# Minibinder variants against a bacterial exonuclease domain-containing protein

Target, a bacterial exonuclease domain-containing protein: MSAGANDARHEAVLEAGRILAEHPVYLDTETTGLDAGDQIVEICVLDHDGSVLVDSLVKSACRISPGAAAVHGITEGAVRDAPMWPEVWPAVEAALRGRLVAIYNAPFDLRMIEQSHRAHGLAGRPRVDARCLMELYARFRGDWSGRRGGYRWHRLEDAGWQCGIEQKQAHRARADAWLASAVLHHVAGQGSRPR

Starting binder, 84 residues: MRLSERIISTLESAREFGEEPVTPEYESLMERAARVAEMLEDGEEPDEEEVEEVLTELYEAADEGLLYFALPFYIFDIEALAER

Computed backbone of the complex, before any changes:
Amino acid sequence: MSAGANDARHEAVLEAGRILAEHPVYLDTETTGLDAGDQIVEICVLDHDGSVLVDSLVKSACRISPGAAAVHGITEGAVRDAPMWPEVWPAVEAALRGRLVAIYNAPFDLRMIEQSHRAHGLAGRPRVDARCLMELYARFRGDWSGRRGGYRWHRLEDAGWQCGIEQKQAHRARADAWLASAVLHHVAGQGSRPR
Amino acid sequence: MRLSERIISTLESAREFGEEPVTPEYESLMERAARVAEMLEDGEEPDEEEVEEVLTELYEAADEGLLYFALPFYIFDIEALAER
């Protein structure tokens, strides 16, 4: 491991510890797809200790793409009677207020919140004090690409396996929020052991 | 749906639903990414330098915001196909 990768790994370990010390909440979403116009169909917010603050399906204004359904298993039938986003958002906003929010691939989920707001005429861009765990984990792994000028990103599922974390369910919001928290704890824990 | 088709669908969605106009740079990058994906899916061998250029540009664009928020998923999928 090069000297630069060792520095980035060490700094990622320290950063993980600082995030944990702030008692963050963890947020994850499942969506109708990955694109502009797609919306949230499931959201979970876990408190710093793993307790559930929000865990809700969301009735979507648009169709769940077959590709998305193949990943998370949420059908249009499953969300038919779920609350709509404006009914879910107040509990989410309350859970995030004043908290550091740890998210694996934060730009994606924050964008899906914005798109879900627009689909229902909710005003404004929510102010969220977020930390992206995907970027932190990339530095911890230290897989530098000189040609690309950056650290390789890893899927959350892969990060879990690389950290030796048992994964019983994947691609649902609660399971993935928990997995993100477990990855963060693993990274922070590396500061108390050699290498 | 094929990865190449998903990438083009993202570009089409950005045109239809995006808050910002699609730039020529975004359009070019997405079209090149879709072509690399298509070749890999068809079992062809795209030029290694072009694959690396596309991945590098996707990584750089993904850090820059609004139009690019879904790109990490395509980076993961292209890398997986290229490494088979």

The site on the target combines hydrophobic side chains (Leu34, Phe108, Met134 and Trp153) with many arginines. Arg111 and Arg118 sit on a helix, while Arg147, Arg148, Arg152 and Arg155 share a loop with Trp153. Another target loop, from Leu34 to Gly37, includes the acidic Asp35. The binder meets this surface with helices 1, 3 and 4 and nearby loops.

All structures and changes in binding here are computed predictions, and none is a measurement. Each design is made from the running best and compared with it.

## Design 1: D63E/L66H

Predicted affinity for D63E/L66H improves over the starting binder. On binder helix 3, Asp63 lies near the like-charged target Glu135. Glu63 still does, but the longer side chain also rests against target Trp153. In the following binder loop, Leu66 contacts target Arg111, whereas His66 has no consistent partner in this model. Binder Ser13 also loses target Ala36.

The added tryptophan contact may help, but neither replacement is tested alone. Both carry forward.

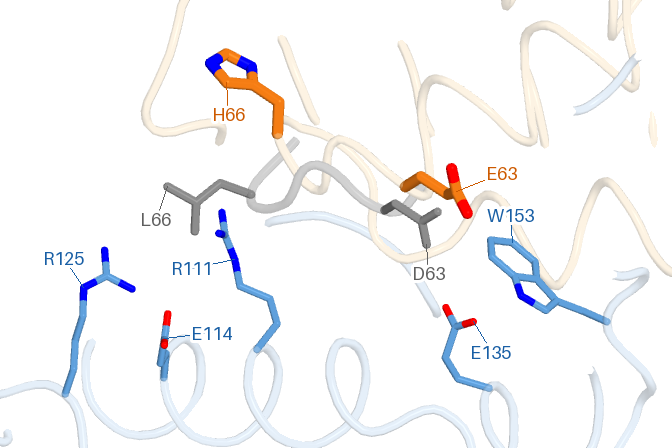
D63E/L66H near target Arg111, Glu135 and Trp153, with old side chains in gray, new ones in orange and target residues in blue. Only one of the repeated predictions is pictured each time, with dashes for its possible hydrogen bonds; only those that persist from model to model count as bonds in the text.

## Design 2: E19Q/L55Y

The E19Q/L55Y variant is predicted to be a much weaker binder than the running best. Beforehand, binder loop residue Glu19 forms salt bridges with target Arg118 and Arg125, and Leu55 on helix 3 grazes target Arg148.

The variant cannot be placed reliably on the target, so its contacts are unknown. Losing a negative charge beside two arginines could be costly, and so could the bulkier tyrosine. Neither replacement is kept.

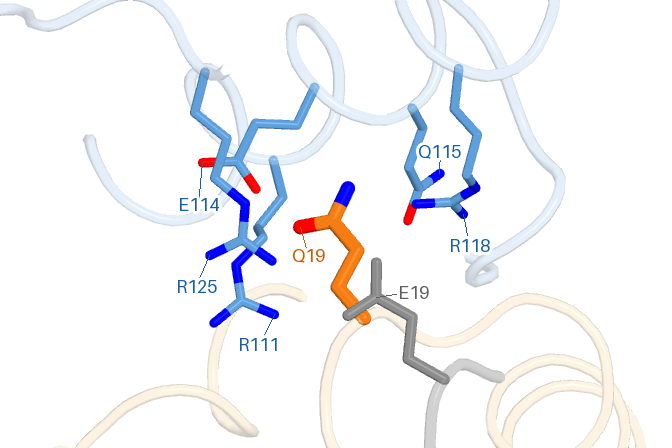
E19Q with target Arg118, Arg125 and neighboring residues.

## Design 3: L55Y/T56Y

With L55Y/T56Y, modelled binding weakens sharply. On binder helix 3, Tyr55 gives up leucine's marginal contact with target Arg148. Binder Thr56 lies against both target Arg147 and Arg148, but Tyr56 keeps only Arg148.

New salt bridges, from binder Glu20 to target Arg111 and binder Glu52 to target Arg147, do not make up the difference. This stretch of helix may accommodate large rings poorly, and the pair is dropped.

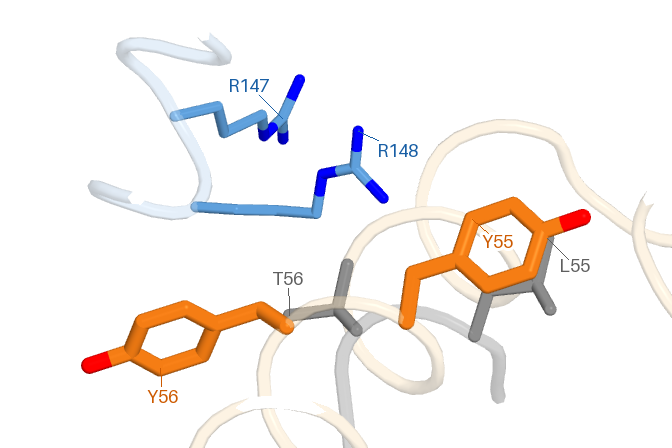
L55Y/T56Y beside target Arg147 and Arg148.

## Design 4: F69M

For F69M, the affinity prediction is an improvement over the running best. Position 69 is in the binder loop just before helix 4, and both phenylalanine and methionine sit against target Phe108 and Arg111. Elsewhere, binder Thr56 loses target Arg147 and binder Phe76 loses target Met134.

These contacts do not explain the gain, though a less bulky residue may settle more easily here. Met69 joins the running best.

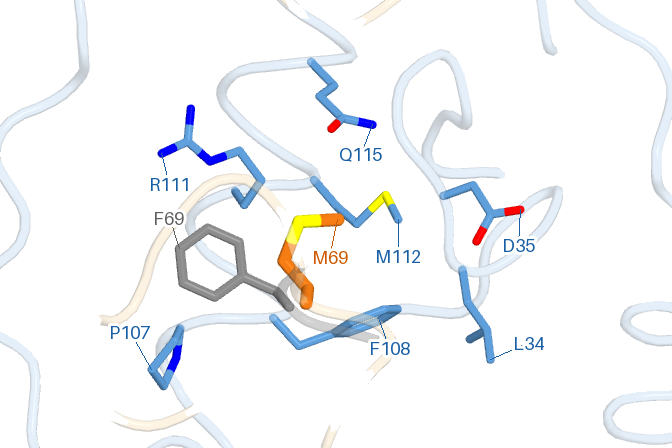
F69M among target residues including Pro107, Phe108 and Arg111.

## Design 5: L67Y/P72Q

Built from the running best, L67Y/P72Q is expected to be the weaker binder by a wide margin. Pro72 on binder helix 4 nestles against target Met134 and Trp153. Gln72 keeps Trp153 and hydrogen bonds to target Asn105, but loses Met134. In the binder loop, Tyr67 loses leucine's faint contact with target Arg111.

Helix 3 also rearranges its contacts, with target Arg147 leaving binder Glu49 for Glu52, Leu55 and Tyr59. A flexible polar side chain may be a poor substitute for compact proline, although the tyrosine could contribute too. Both are discarded.

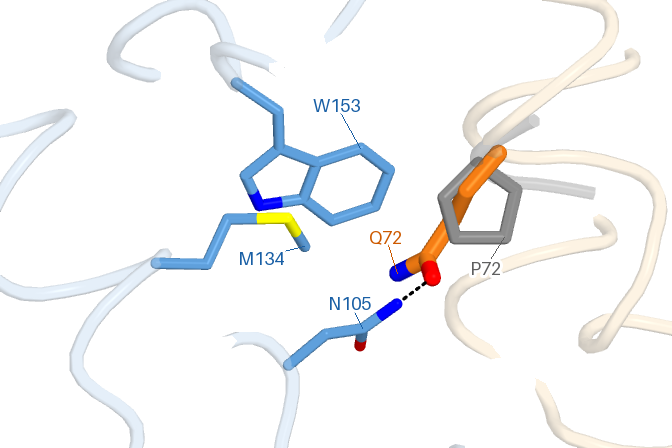
P72Q with target Asn105, Met134 and Trp153.

## Design 6: E49D

With E49D, predicted binding holds steady. Glu49 on binder helix 3 forms a salt bridge with target Arg147. The shorter Asp49 preserves it and adds a backbone hydrogen bond to the same residue. Either acid seems able to serve this arginine, and the running best keeps Glu49.

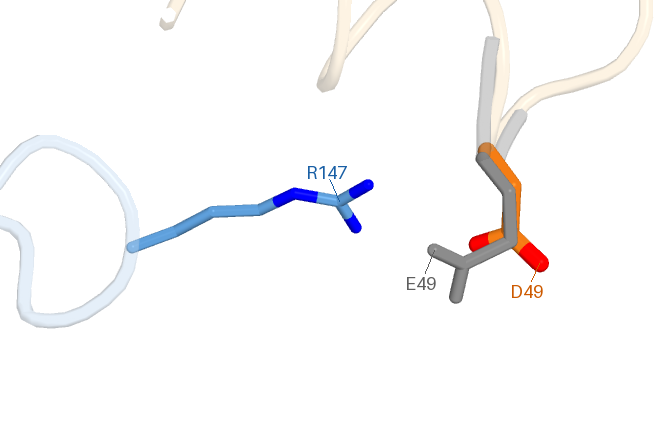
E49D next to target Arg147.

## Design 7: T10N/A70V

Computed affinity for T10N/A70V declines from the running best. On binder helix 1, Asn10 touches and hydrogen bonds to target Asp35, just as Thr10 does. On helix 4, Val70 retains alanine's contact with target Leu34, and binder Thr56 regains target Arg147.

The contacts offer no clear reason for the decline. Asparagine and valine are both modest helix formers, which might matter here. Neither is retained.

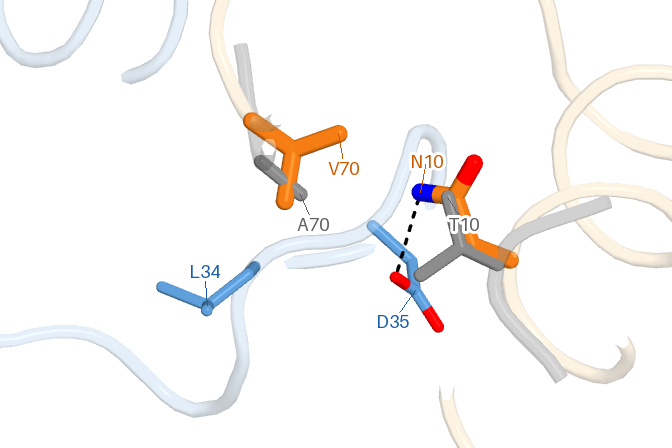
T10N/A70V alongside target Leu34 and Asp35.

## Design 8: L55W/E83Y

The L55W/E83Y variant comes out as a far weaker binder in the prediction. Binder Trp55 reaches target Arg152, where leucine only brushes target Arg148. On binder helix 4, Glu83 has a salt bridge to that same Arg152, while Tyr83 finds no lasting contact. Binder Met69 picks up target Asp35.

A plausible reading is that added ring contact cannot repay a lost charge pair, though bulk at 55 may itself be harmful. The running best stands.

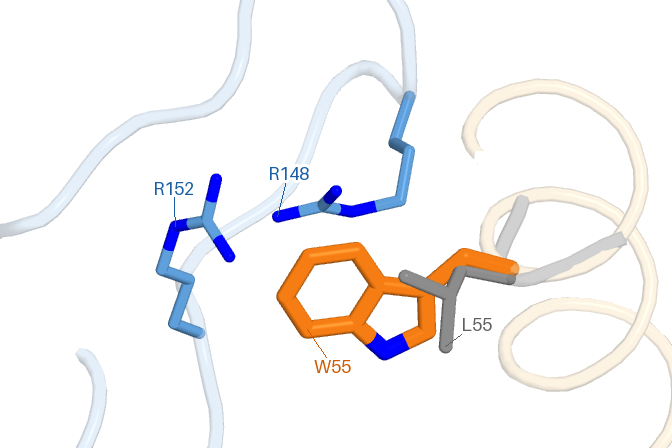
L55W with target Arg148 and Arg152.

## Design 9: T10K/T56R

With T10K/T56R, computed binding falls steeply. Binder Lys10 makes a salt bridge to target Asp35 in place of threonine's hydrogen bond and close packing. Binder Arg56 contacts target Arg147 as well as Arg148, the partner of Thr56.

Despite some gains elsewhere, helix 1 loses contacts: binder Ser13 leaves target Asp35, and binder Phe17 leaves target Ala36 and Gly37. The long lysine may displace that helix, and Arg56 brings positive charge to an already positive loop. Either could hurt, and neither is kept.

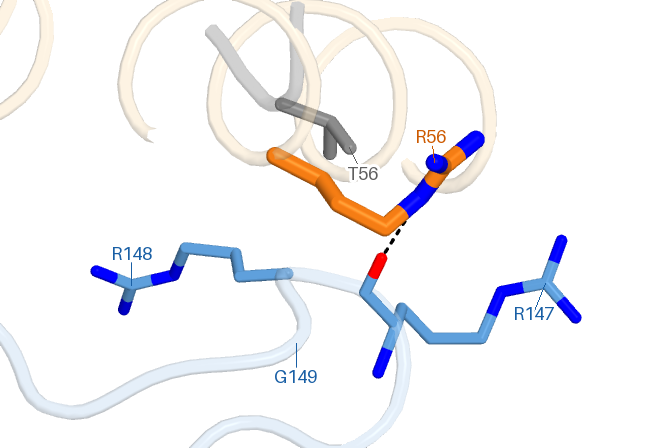
T56R by target Arg147, Arg148 and Gly149.

## Design 10: R6W

Predicted affinity for R6W shows no real departure from the running best. Arg6 on binder helix 1 only skims target Leu34, and Trp6 rests on target Gly67 instead. So little response to such different chemistry suggests a peripheral position. Arg6 stays.

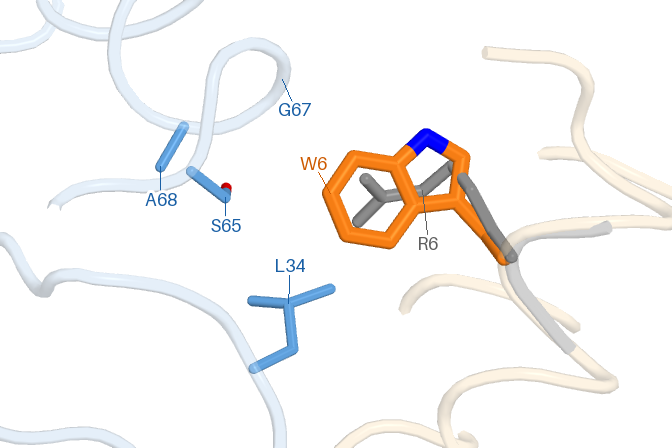
R6W near target Leu34, Ser65, Gly67 and Ala68.

## Design 11: S13F

The S13F variant is modelled as much the weaker binder. Ser13 on binder helix 1 sits against target Asp35. Phe13 contacts target Ala36 instead, and binder Phe17 loses both Ala36 and Gly37 on the target.

Since this is a single replacement, the cost belongs to position 13. The ring probably holds the helix away from a loop that serine lets it approach closely. Ser13 is retained.

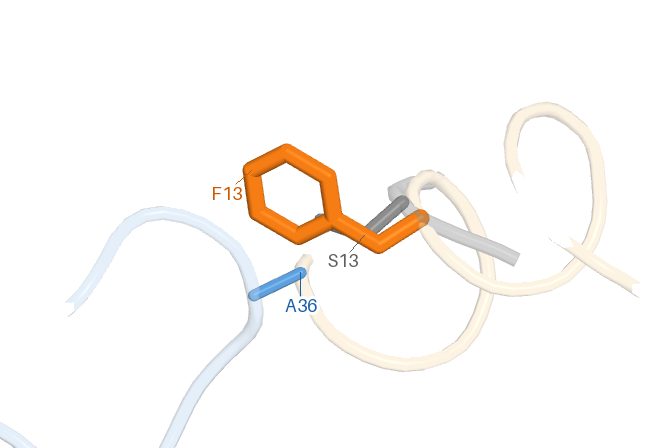
S13F at target Ala36, with the old binder superimposed on the new pose.

## Design 12: E79F

With E79F, binding is predicted to weaken greatly. Glu79 on binder helix 4 forms a salt bridge with target Arg148 in the running best. The variant yields no trustworthy bound arrangement, so Phe79 cannot be assigned contacts. The likely problem is the removal of an acid facing the target's arginine-rich loop. Glu79 remains.

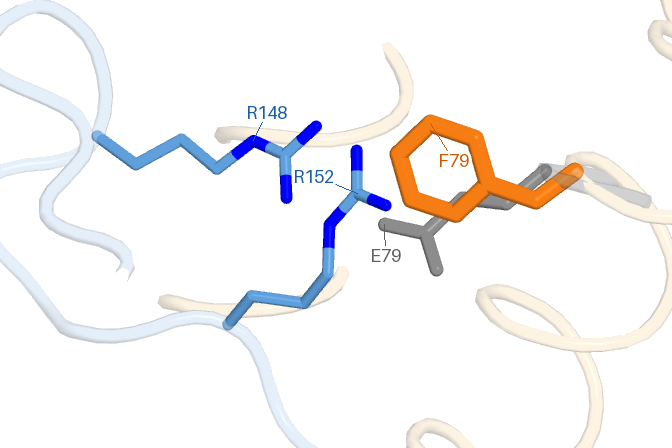
E79F near target Arg148 and Arg152, with the variant superimposed on the earlier design's pose.

## Design 13: A70N/F76W

For A70N/F76W, expected affinity drops below the running best. Both positions are on binder helix 4. Asn70 keeps alanine's contact with target Leu34 and adds hydrogen bonds to its backbone and to target Asp35. Trp76 keeps phenylalanine's contacts with target Trp153, His154 and Arg155, adding Met134 and a hydrogen bond to the Trp153 backbone.

Extra contacts need not help, since polar groups must shed water to form hydrogen bonds at an interface. That cost may apply here, and the pair is set aside.

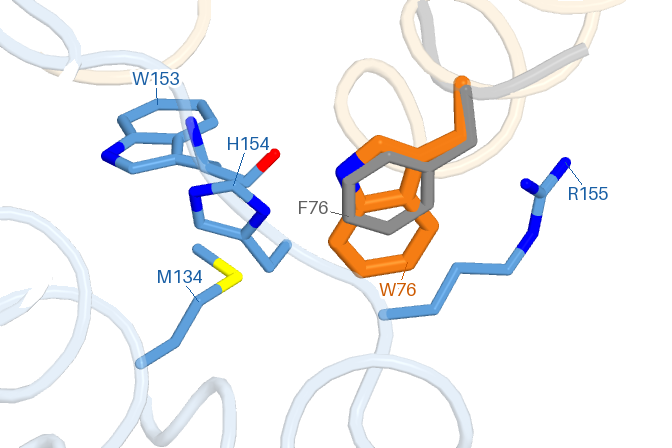
F76W with target Met134, Trp153, His154 and Arg155.

## Design 14: G65Y/F76W

The G65Y/F76W variant is predicted to be neither stronger nor weaker than the running best. Binder loop residue Gly65 is just within reach of target Arg111, and Tyr65 has no stable partner. Binder Trp76 repeats its contacts from design 13 and adds a backbone hydrogen bond with target Arg155.

Tryptophan thus appears tolerated, which points to Asn70 as the likelier liability in design 13, without proving it. The running best is unchanged.

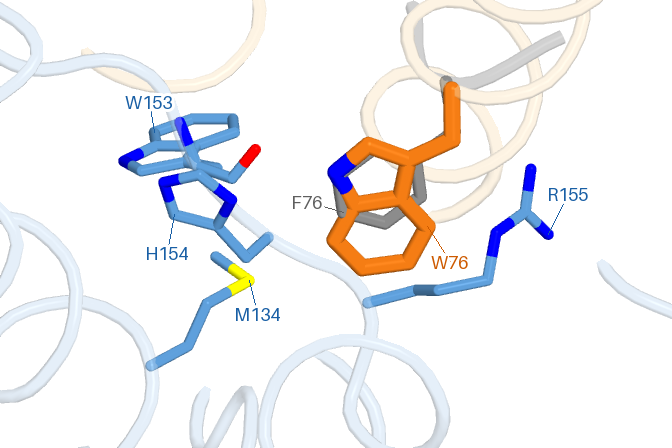
F76W in this variant, beside target Met134 and Trp153 through Arg155.

## Design 15: E49D/M69P

With E49D/M69P, predicted binding improves. Binder Asp49 again keeps the salt bridge to target Arg147 and adds a backbone hydrogen bond. Binder Pro69 contacts target Phe108 and Arg111, as methionine does, and binder Phe76 recovers target Met134.

E49D alone is neutral in design 6, so the proline probably drives the gain, by itself or together with the aspartate. Its constrained backbone may steady the entry into helix 4. Both replacements carry forward.

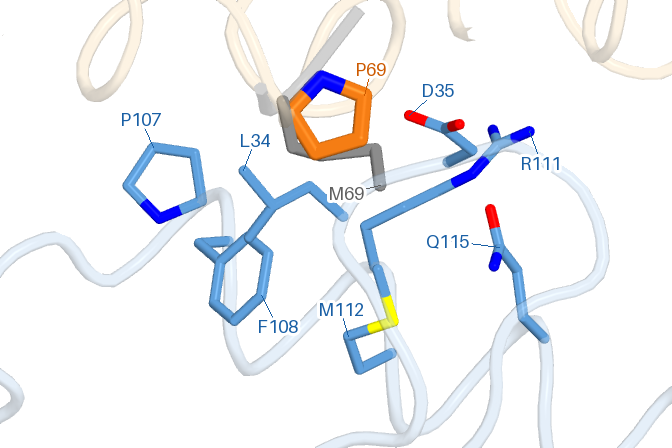
M69P amid target residues including Pro107, Phe108 and Arg111.

## Design 16: A14V/A70Y

Modelled affinity for A14V/A70Y declines from the running best. On binder helix 1, Val14 makes only glancing contact with target Ala36, as alanine does. Binder Tyr70 extends beyond target Leu34 to Asp35, Ala36, Arg111 and Met112, and hydrogen bonds to target Arg111 and Gln115.

Meanwhile, binder Pro69 shifts from target Phe108 to Pro107, and binder Asp49 loses its backbone hydrogen bond to target Arg147. The tyrosine may win its contacts by disturbing its neighbor's fit, although Val14 cannot be cleared. Neither is adopted.

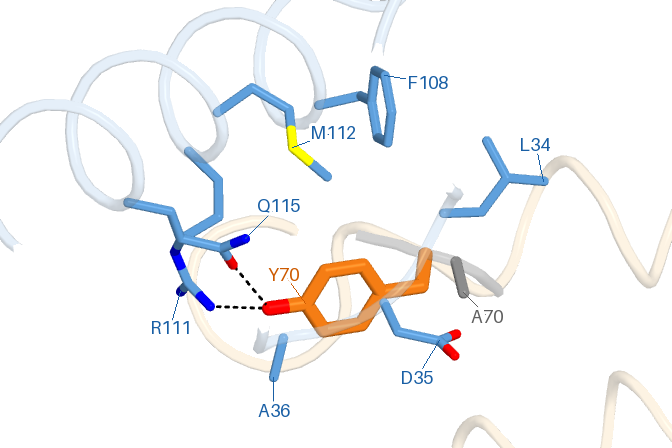
A70Y surrounded by target residues including Leu34, Phe108, Arg111 and Gln115.

## The overall best and what the target favors

Design 15 is the overall best, with far better predicted binding than the start. Its net replacements are E49D/D63E/L66H/F69P.

Final sequence: MRLSERIISTLESAREFGEEPVTPEYESLMERAARVAEMLEDGEEPDEDEVEEVLTELYEAAEEGHLYPALPFYIFDIEALAER

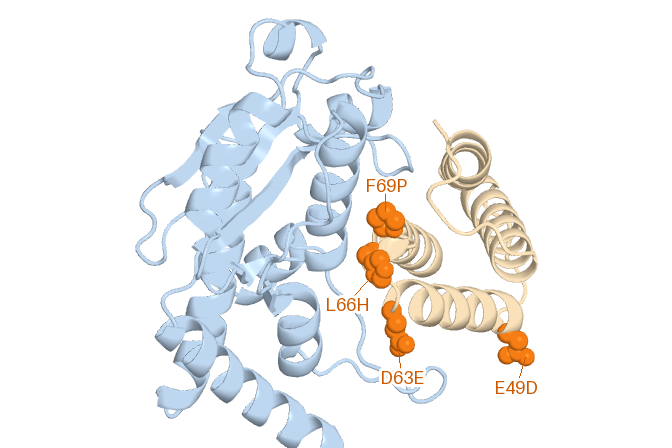
The whole final complex, with the target in pale blue, the binder in pale orange and side chains that differ from the start as orange spheres.

The final interface is modelled with confidence and centers on nonpolar packing. Binder Pro69, Ala70 and Phe73 cover target Leu34 and Phe108, while binder Tyr59, Ala62, Pro72, Ile75 and Phe76 gather around target Trp153. The predictions favor a compact residue at 69, alanine at 70 and proline at 72, and appear to accept either phenylalanine or tryptophan at 76. Binder Glu63 and His66 are favored as a pair.

Around that center, the predictions favor acids facing the target's arginines. Binder Glu19 pairs with Arg118, Glu20 with Arg111, Asp49 with Arg147, Asp77 with Arg155, and Glu79 and Glu83 with Arg152. On binder helix 1, they favor small polar residues, Thr10 and Ser13, which hydrogen bond to target Asp35 while binder Phe17 lies against the same loop.

The clearest predicted liabilities are a large ring at binder position 13 and a hydrophobic residue in place of the acid at 79. Paired replacements also argue, less directly, against aromatics at 55 and 56, positive charge at 10 and 56, larger residues at 70, and removal of the acids at 19 and 83. Overall, the predictions favor close fit and complementary charge over added bulk.